# Engineering an antibody Fv against Entamoeba peptidyl-tRNA hydrolase

Target, Entamoeba peptidyl-tRNA hydrolase: MEYKMVLCVRNDIPMSIGKKCSQCAHAAIGCFQKAMEISPECIIEWENQGAKKVVVKIEDVKEFEVMKQTYEELGILYYEVVDAGRTEINPGTITVLGVGPGPTVLIDVVTGDKHLL

Starting Fv, numbered sequentially along each chain: VH: DVQLQESGPSLVKPSQTLSLTCSVTGDPSKIYVLSWIRKFPGNRLEYMGYVEYKGSTFYNPSLKSRISITRDTSKNQYYLDLNSVTTEDTATYYCANIILKYWGQGTLVTVSA VL: DIVLTQSPATLSVTPGNSVSLSCRASQSVDNLLHWYQQKSHESPRLLIKFASELLSGIPSRFSGSGSGTDFTLSINSVETEDFGMYFCQQLSSRPWTFGGGTKLEIK

A model of the two together, with the target as the first chain:
């Protein structure tokens, strides 16, 4: 069964390309560390398949609440990146939702229609 | 908590369109992906498809484009249309959330001449 | 489509005894398998998700096991309210399919 990680980036707030990249890196690391603790078998399968990561854009922060609620029901881990507020955006802003790694078939229920960044 | 209830005709003639409504009350924010399932005489269950919160759908290929699942966000209602029905479409129809934890009560639809 | 074969079709049991219900998939579904109970004149009730995760509010006498193609729903010390139909469902491949069911009835 195919596994992937999806990084859902806020496109409705001002972030430079460099900021988007760093926030995605935080999300990927957060997802990895959480999965190593809770679901290490998912990490093993995902890495054996090439550690697929897909980056998609989100136009409304309210979508994150929908996604988190759905993935909790589906048993898919997620990680919220909250910006520290260094220079570009207000402190406490949720910038990226990292999803997985987990079964593609379940992740795609909510993210399968999202546009690539 | 969330409540789901199916409504629509109990009798449909062959070749017509079966049209059902699923009404969501209580806490509609708990329904982001709405599924339709049917149970045939003889206890066989079939997953028909779903619609997600932005309107994207998945349909069971066995229904061969006869099926349409839509939503009206202003009414917290979801709709099932099944075209060109036959007596083989006689079943109890349910709506449910994505993991099939919240179910409507079901509505029996008989397709008969 | 993935075919789920449930056995036995009917299982008669005296309350207080334990039972196991089988679900066999035509190909691996990993752990993406759910179990449902349906009593007469009621909607299905989700008991177990992902082969072994008991839903909140379901009695601890229910348990699930298995992975890949072979799955078991176990009921330890069956109670009178447990009689009815039991279905498995796979979520590994669309369309998501159900087994034919096992009827649990009083002996």
């Amino acid at each position: 069964m195919e596994y992937k990680m999806v990084l859902c980036v806020r496109n409705d707030i001002p972030m430079s390309i460099g900021k988007k990249c760093s926030q995605c890196a935080h999300a990927a690391i957060g997802c990895f560390q959480k999965a190593m603790e809770i679901s290490p078998e998912c990490i093993i399968e995902w890495e054996n398949q090439g550690a697929k990561k897909v980056v998609v854009k989100i136009e409304d922060v309210k979508e994150f609440e929908v996604m988190k609620q759905t993935y909790e029901e589906l048993g898919i881990l997620y990680y919220e990146v909250v910006d520290a507020g260094r220079t570009e955006i207000n402190p406490g802003t949720i910038t990226v939702l990292g999803v997985g790694p987990g079964p593609t078939v379940l992740i795609d229920v909510v993210t399968g229609d999202k546009h690539l960044l | 908590d969330v409540q789901l209830q199916e409504s629509g005709p109990s009798l449909v003639k062959p070749s017509q369109t079966l049209s059902l409504t699923c009404s969501v009350t209580g806490d509609p924010s708990k329904i982001y992906v709405l599924s339709w399932i049917r149970k045939f005489p003889g206890n066989r269950l079939e997953y028909m498809g779903y619609v997600e919160y932005k309107g994207s759908t998945f349909y069971n290929p066995s229904l061969k484009s006869r099926i349409s699942i839509t939503r009206d966000t202003s009414k917290n209602q979801y709709y099932l249309d099944l075209n060109s029905v036959t007596t083989e479409d006689t079943a109890t129809y349910y709506c449910a959330n994505i993991i099939l934890k919240y179910w409507g009560q079901g509505t029996l639809v008989t397709v008969s001449a | 489509d993935i075919v789920l074969t449930q056995s036995p079709a009917t299982l008669s049991v005296t309350p207080g005894n334990s039972v196991s219900l089988s679900c066999r998939a035509s190909q691996s579904v990993d752990n993406l398998l759910h179990w449902y109970q349906q009593k007469s004149h009621e909607s299905p009730r989700l008991l177990i998700k992902f082969a072994s995760e008991l839903l909140s509010g379901i009695p601890s006498r229910f348990s699930g096991s298995g992975s890949g193609t072979d799955f078991t729903l176990s009921i330890n010390s069956v109670e009178t309210e447990d009689f009815g139909m039991y279905f498995c469902q796979q979520l590994s491949s669309r369309p998501w399919t159900f087994g034919g069911g096992t009827k649990l009835e009083i002996k």

Every structure and binding outcome described here comes from computation, not from experiment.

## Variant 1

Light-chain p.Phe50Trp enlarges a CDR-L2 ring that rests on target Leu74. The swap is predicted to be advantageous and enters the working design. Tryptophan reaches both target Leu74 and Leu106, although light-chain Leu91 loses the latter. The broader ring probably covers this hydrophobic patch better.

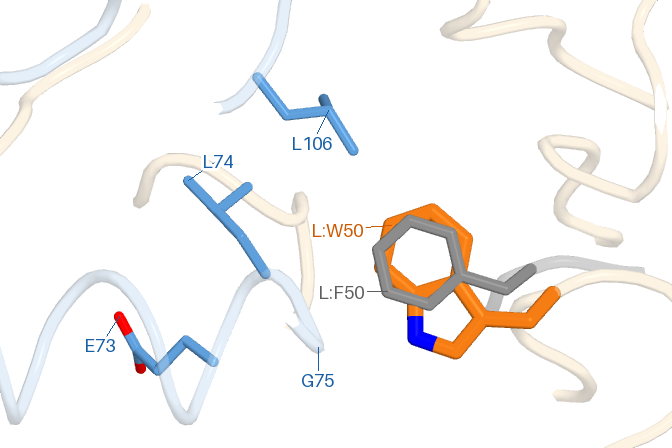
Light-chain p.Phe50Trp, with the old side chain gray, the new one orange, and target residues including Leu74 and Leu106 blue. The close-ups each come from a single predicted structure, whose polar contacts are dashed; the description keeps to bonds found in a majority of the models.

## Variant 2

In CDR-L3, light-chain p.Ser92Thr alters a residue that grazes target Met1 and Val105. Predicted affinity falls, so serine stays. Threonine packs against target Met1, which does not explain the loss; its branched side chain may fit the loop poorly.

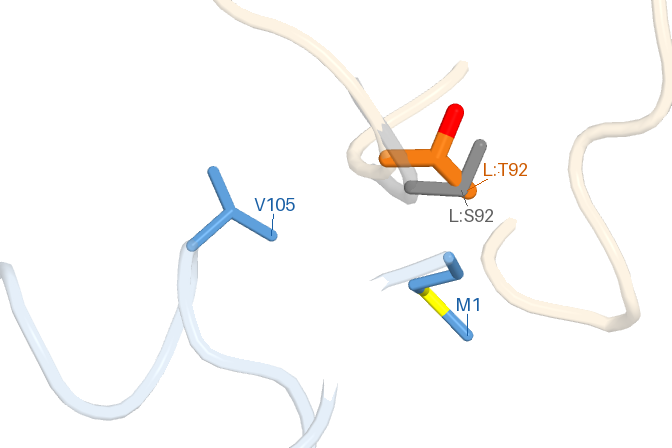
Light-chain p.Ser92Thr beside target Met1 and Val105.

## Variant 3

Heavy-chain p.Lys54Arg changes a CDR-H2 residue salt-bridged to target Glu63, while light-chain p.Leu32Ile changes a CDR-L1 contact with target Met1, Pro103 and Leu106. A large predicted loss rules out the pair. These contacts persist, but arginine lies near target Lys114. Charge repulsion or isoleucine's different shape could be responsible.

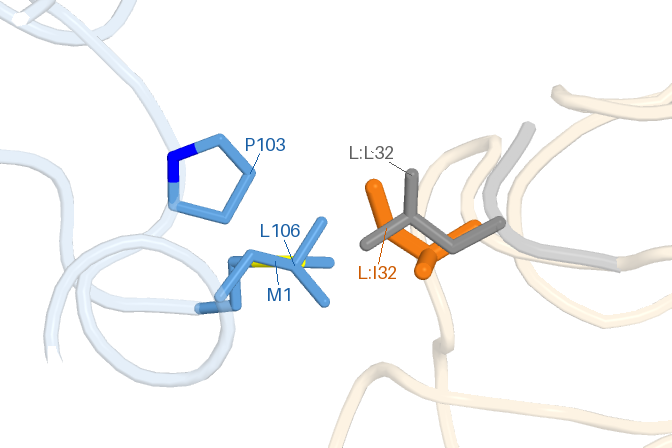
Light-chain p.Leu32Ile with target Met1, Pro103 and Leu106.

## Variant 4

Heavy-chain p.Tyr50Asp replaces a CDR-H2 ring lying against target Val109. The variant ranks far lower and is discarded. Aspartate makes no lasting contact, suggesting that a short, charged side chain cannot cover this nonpolar spot.

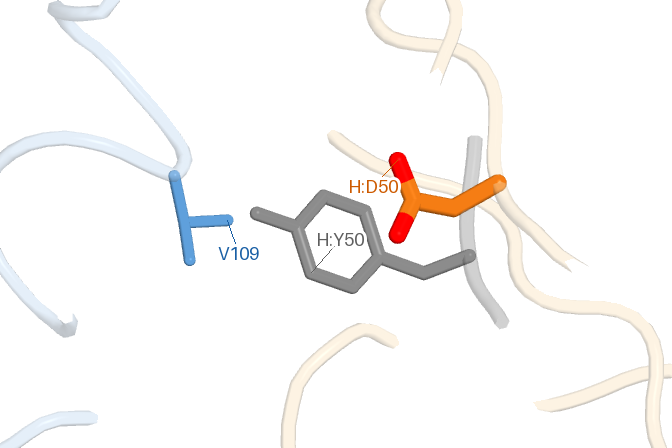
Heavy-chain p.Tyr50Asp beside target Val109.

## Variant 5

Heavy-chain p.Asn97Ser shortens a CDR-H3 residue that just reaches target Glu73. This is predicted to be damaging, and asparagine remains. Serine loses the contact, probably because it is too short to reach the carboxylate.

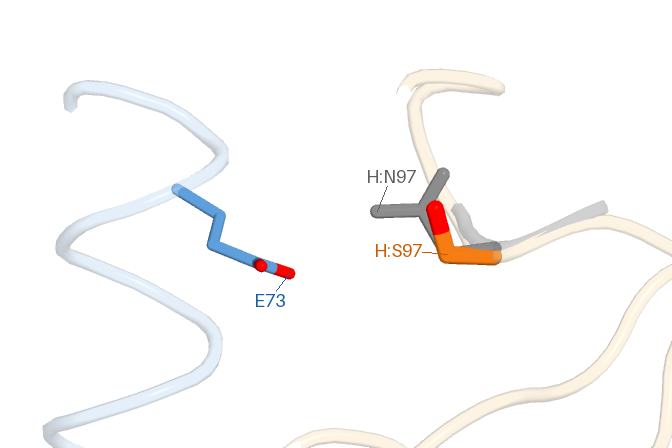
Heavy-chain p.Asn97Ser near target Glu73.

## Variant 6

Heavy-chain p.Lys54Tyr replaces the salt-bridge partner of target Glu63, and light-chain p.Ser92Ala trims the residue bordering target Met1 and Val105. Predicted affinity rises, and both swaps join the working design.

Tyrosine lies against target Glu63 and hydrogen-bonds to its backbone, while alanine's contacts remain faint. Heavy-chain Tyr53 trades hydrogen bonds to target Glu63 and Lys114 for packing on target Lys62, and heavy-chain Ile98 meets target Glu73. A neutral ring may suit this mixed-charge surface, though this variant cannot separate the swaps.

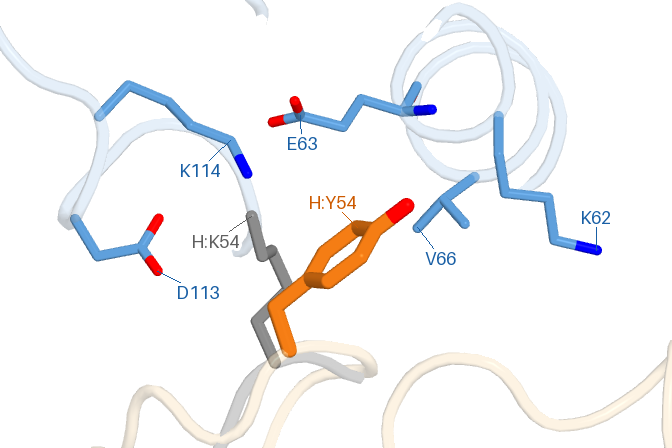
Heavy-chain p.Lys54Tyr with target Lys62, Glu63 and Lys114.

## Variant 7

Heavy-chain p.Ser29Gly removes a CDR-H1 side chain skimming target Gln69, and heavy-chain p.Tyr54Leu replaces the ring on target Glu63. The variant ranks lower and is dropped. Glycine has no stable contact, leucine touches target Glu63 without the hydrogen bond, and heavy-chain Tyr53 leaves target Lys62. The missing bond or a looser loop may contribute.

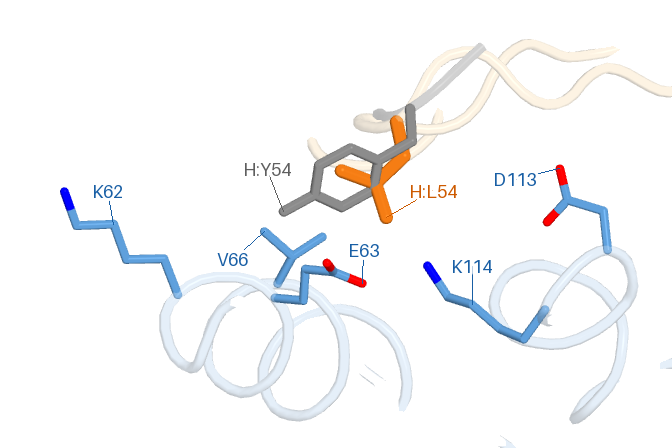
Heavy-chain p.Tyr54Leu with target Lys62, Glu63 and Val66.

## Variant 8

Light-chain p.Asp30Ser alters a CDR-L1 contact with target Met1, and light-chain p.Trp96Phe shrinks a CDR-L3 ring on target Val109. The result is a predicted gain, and the working design takes both. Serine only brushes target Met1 and Tyr3, while phenylalanine settles on target Val105. Better ring fit or removal of a charge could account for the gain.

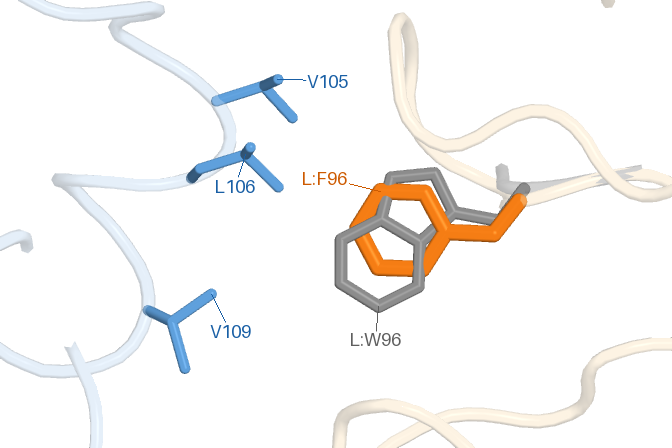
Light-chain p.Trp96Phe with target Val105, Leu106 and Val109.

## Variant 9

Heavy-chain p.Tyr54Lys restores lysine where tyrosine now touches target Glu63 and Val66. Predicted affinity falls, so tyrosine stays. The salt bridge to target Glu63 returns, but the ring's packing and backbone hydrogen bond disappear. Lysine also sits near target Lys114, and heavy-chain Glu52 near target Asp113. This lone swap isolates a preference for tyrosine, plausibly because it packs without charge repulsion.

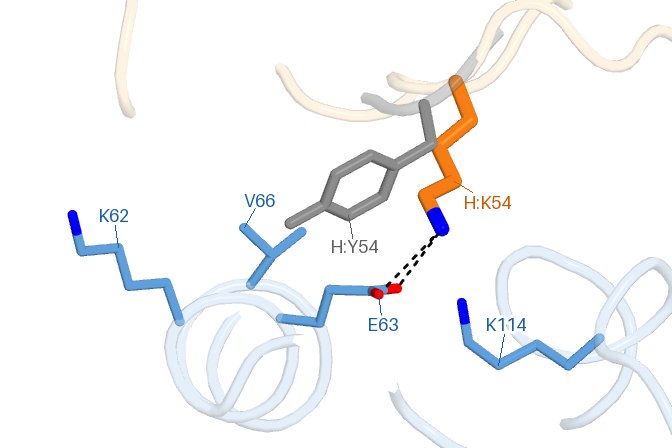
Heavy-chain p.Tyr54Lys with target Glu63, Val66 and Lys114.

## Variant 10

Heavy-chain p.Tyr54Arg replaces the same ring, while heavy-chain p.Ile98Leu reshapes a CDR-H3 contact with target Leu74 and Val109. The pair is predicted to be very damaging and is set aside. Leucine keeps both partners, but arginine loses the ring's contacts and approaches target Lys114. Heavy-chain Asn97 also loses a hydrogen bond to target Glu73, and heavy-chain Ile99 leaves target Leu74, so both loops may be disturbed.

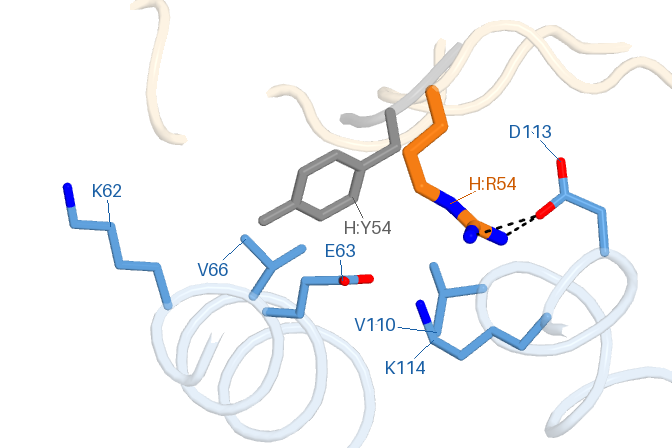
Heavy-chain p.Tyr54Arg with target Glu63, Val66 and Lys114.

## Variant 11

Heavy-chain p.Tyr54Arg now accompanies heavy-chain p.Ser56Asn, at a CDR-H2 serine hydrogen-bonded to target Asp113. Predicted affinity falls sharply, and neither is kept. Arginine forms a salt bridge with target Glu63 but presses against target Lys114, while asparagine touches target Asp113 without bonding. Repulsion and the two residues' lost hydrogen bonds probably outweigh the new contacts.

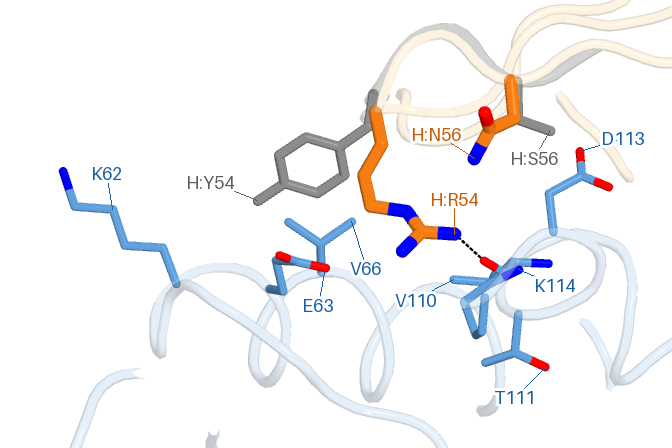
Heavy-chain p.Tyr54Arg and p.Ser56Asn with target Glu63, Asp113 and Lys114.

## Variant 12

Heavy-chain p.Tyr53Asp replaces a CDR-H2 ring on target Lys62 and Val66, and light-chain p.Ala92Ser reverts a residue now resting on target Met1. The variant ranks far lower and is rejected. Aspartate holds no contact, serine touches only lightly, and heavy-chain Tyr54 loses its hydrogen bond. Removing the ring seems the likelier cause, although it is not tested alone.

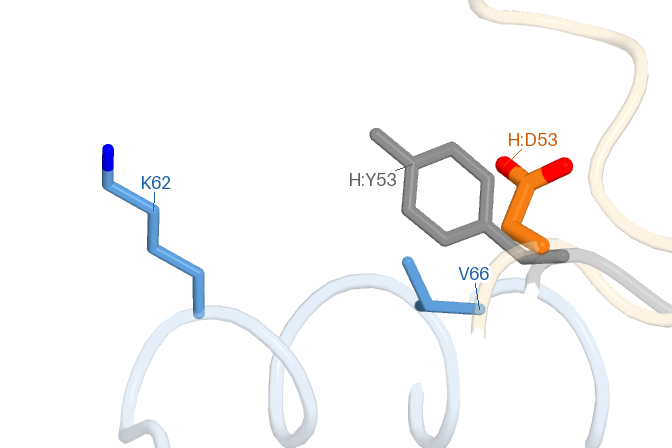
Heavy-chain p.Tyr53Asp beside target Lys62 and Val66.

## Variant 13

Heavy-chain p.Glu52Arg reverses a CDR-H2 charge at the edge of target Val109 and Val110. A predicted loss leaves the working design unchanged. Arginine hydrogen-bonds to the backbone of target Asp108 and Val109 and meets target Asp113. However, heavy-chain Tyr50, Tyr53 and Tyr54 each lose an interaction, suggesting that the long side chain unsettles its aromatic neighbors.

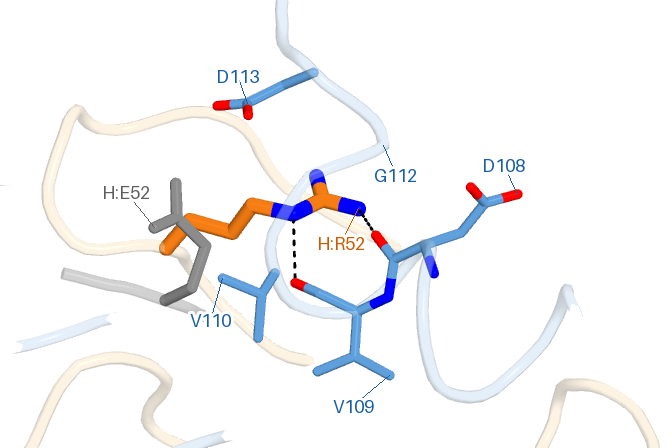
Heavy-chain p.Glu52Arg with target Asp108, Val109 and Asp113.

## Variant 14

Heavy-chain p.Ser29Gly, beside target Gln69, is paired with heavy-chain p.Tyr53Trp, at the ring on target Lys62 and Val66. Predicted affinity falls, and both are dropped. Glycine loses its contact, and tryptophan keeps only target Val66. The larger ring may fit less well, but glycine could share the blame.

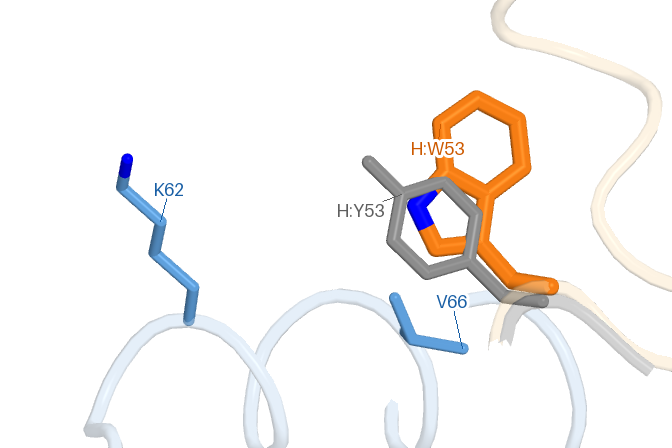
Heavy-chain p.Tyr53Trp beside target Lys62 and Val66.

## Variant 15

Heavy-chain p.Ser29Arg lengthens the residue grazing target Gln69, and light-chain p.Ser30Gln the one grazing target Met1 and Tyr3. The swaps are predicted to be tolerated, ranking about level, and are not adopted. Arginine skims target Glu65 and Gln69. Glutamine packs against both its neighbors and hydrogen-bonds to target Tyr3. Such peripheral contacts may add little.

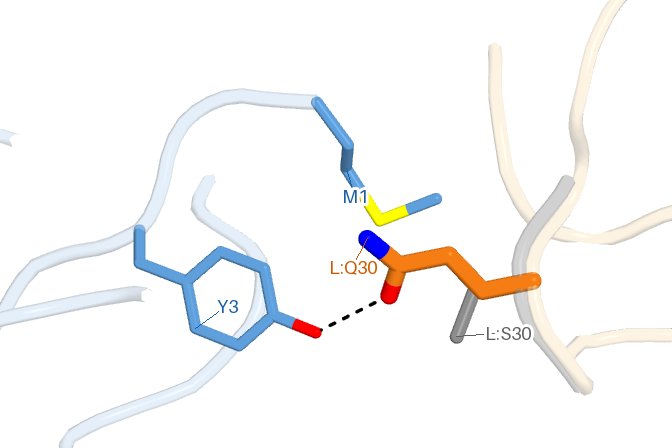
Light-chain p.Ser30Gln beside target Met1 and Tyr3.

## Variant 16

Heavy-chain p.Tyr54Asp replaces the ring on target Glu63 and Val66, while light-chain p.Val29Gly removes a CDR-L1 side chain in slight contact with target Met1. The predicted loss is large, and neither carries forward. Aspartate forms a salt bridge with target Lys114 but, like heavy-chain Glu52, lies near target Asp113. Glycine still grazes target Met1. Lost packing, repulsion and a less supported CDR-L1 are all plausible causes.

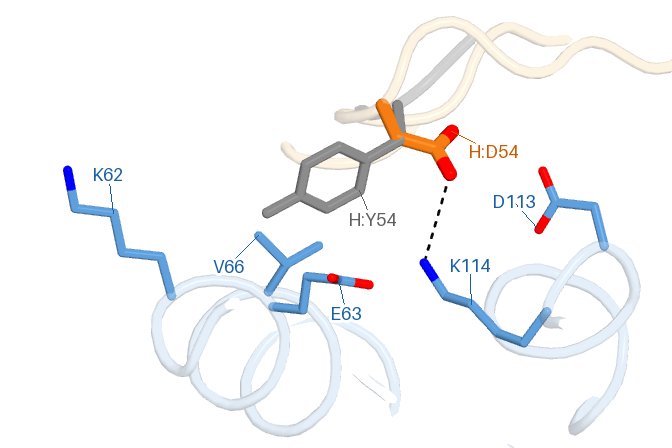
Heavy-chain p.Tyr54Asp with target Glu63, Asp113 and Lys114.

## Variant 17

Heavy-chain p.Lys30Tyr changes a CDR-H1 residue loosely touching target Gln69 and Glu73. Predicted affinity is essentially unchanged, and lysine stays. Tyrosine merely brushes target Glu73, suggesting that this position contributes little.

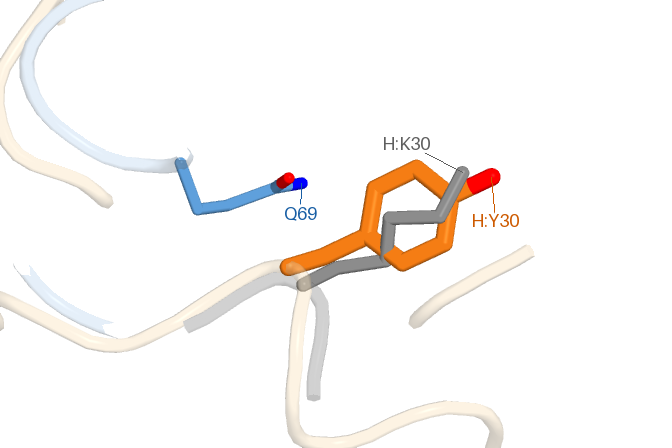
Heavy-chain p.Lys30Tyr near target Gln69.

## What the target wants from a binder

The best design is variant 8, which ranks far higher than the start in predicted binding. It carries heavy-chain p.Lys54Tyr and light-chain p.Asp30Ser, p.Phe50Trp, p.Ser92Ala and p.Trp96Phe.

Final Fv: VH: DVQLQESGPSLVKPSQTLSLTCSVTGDPSKIYVLSWIRKFPGNRLEYMGYVEYYGSTFYNPSLKSRISITRDTSKNQYYLDLNSVTTEDTATYYCANIILKYWGQGTLVTVSA VL: DIVLTQSPATLSVTPGNSVSLSCRASQSVSNLLHWYQQKSHESPRLLIKWASELLSGIPSRFSGSGSGTDFTLSINSVETEDFGMYFCQQLASRPFTFGGGTKLEIK

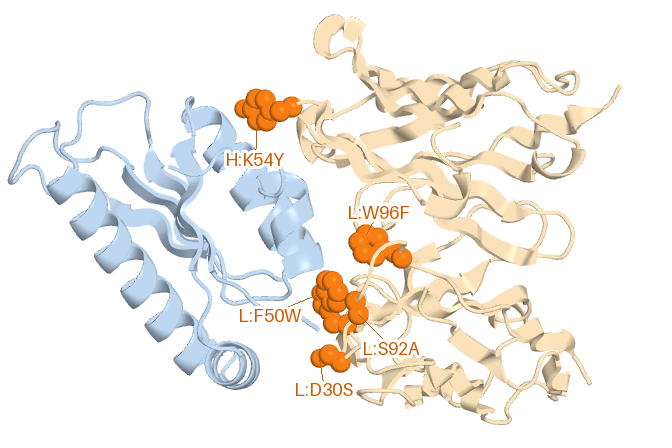
The final complex, with the target pale blue, the binder pale orange and side chains that differ from the start as orange spheres.

The predictions favor hydrophobic cover for target Leu74, Val105, Leu106 and Val109. Light-chain Leu32, Trp50 and Phe96 supply it alongside heavy-chain Val33, Tyr50, Ile98 and Ile99, with single swaps supporting the ring at position 50 in each chain. Against target Lys62, Glu63 and Val66, they favor tyrosines at heavy-chain positions 53 and 54. They also favor keeping the hydrogen bonds from heavy-chain Asn97 to target Glu73 and, less certainly, from heavy-chain Ser56 to target Asp113.

They disfavor charge at heavy-chain position 54, where the target presents both acids and bases, as well as aspartate in place of interface tyrosines, arginine at heavy-chain position 52 and threonine at light-chain position 92. In these models, an added salt bridge or hydrogen bond does not repay the loss of aromatic packing in CDR-H2.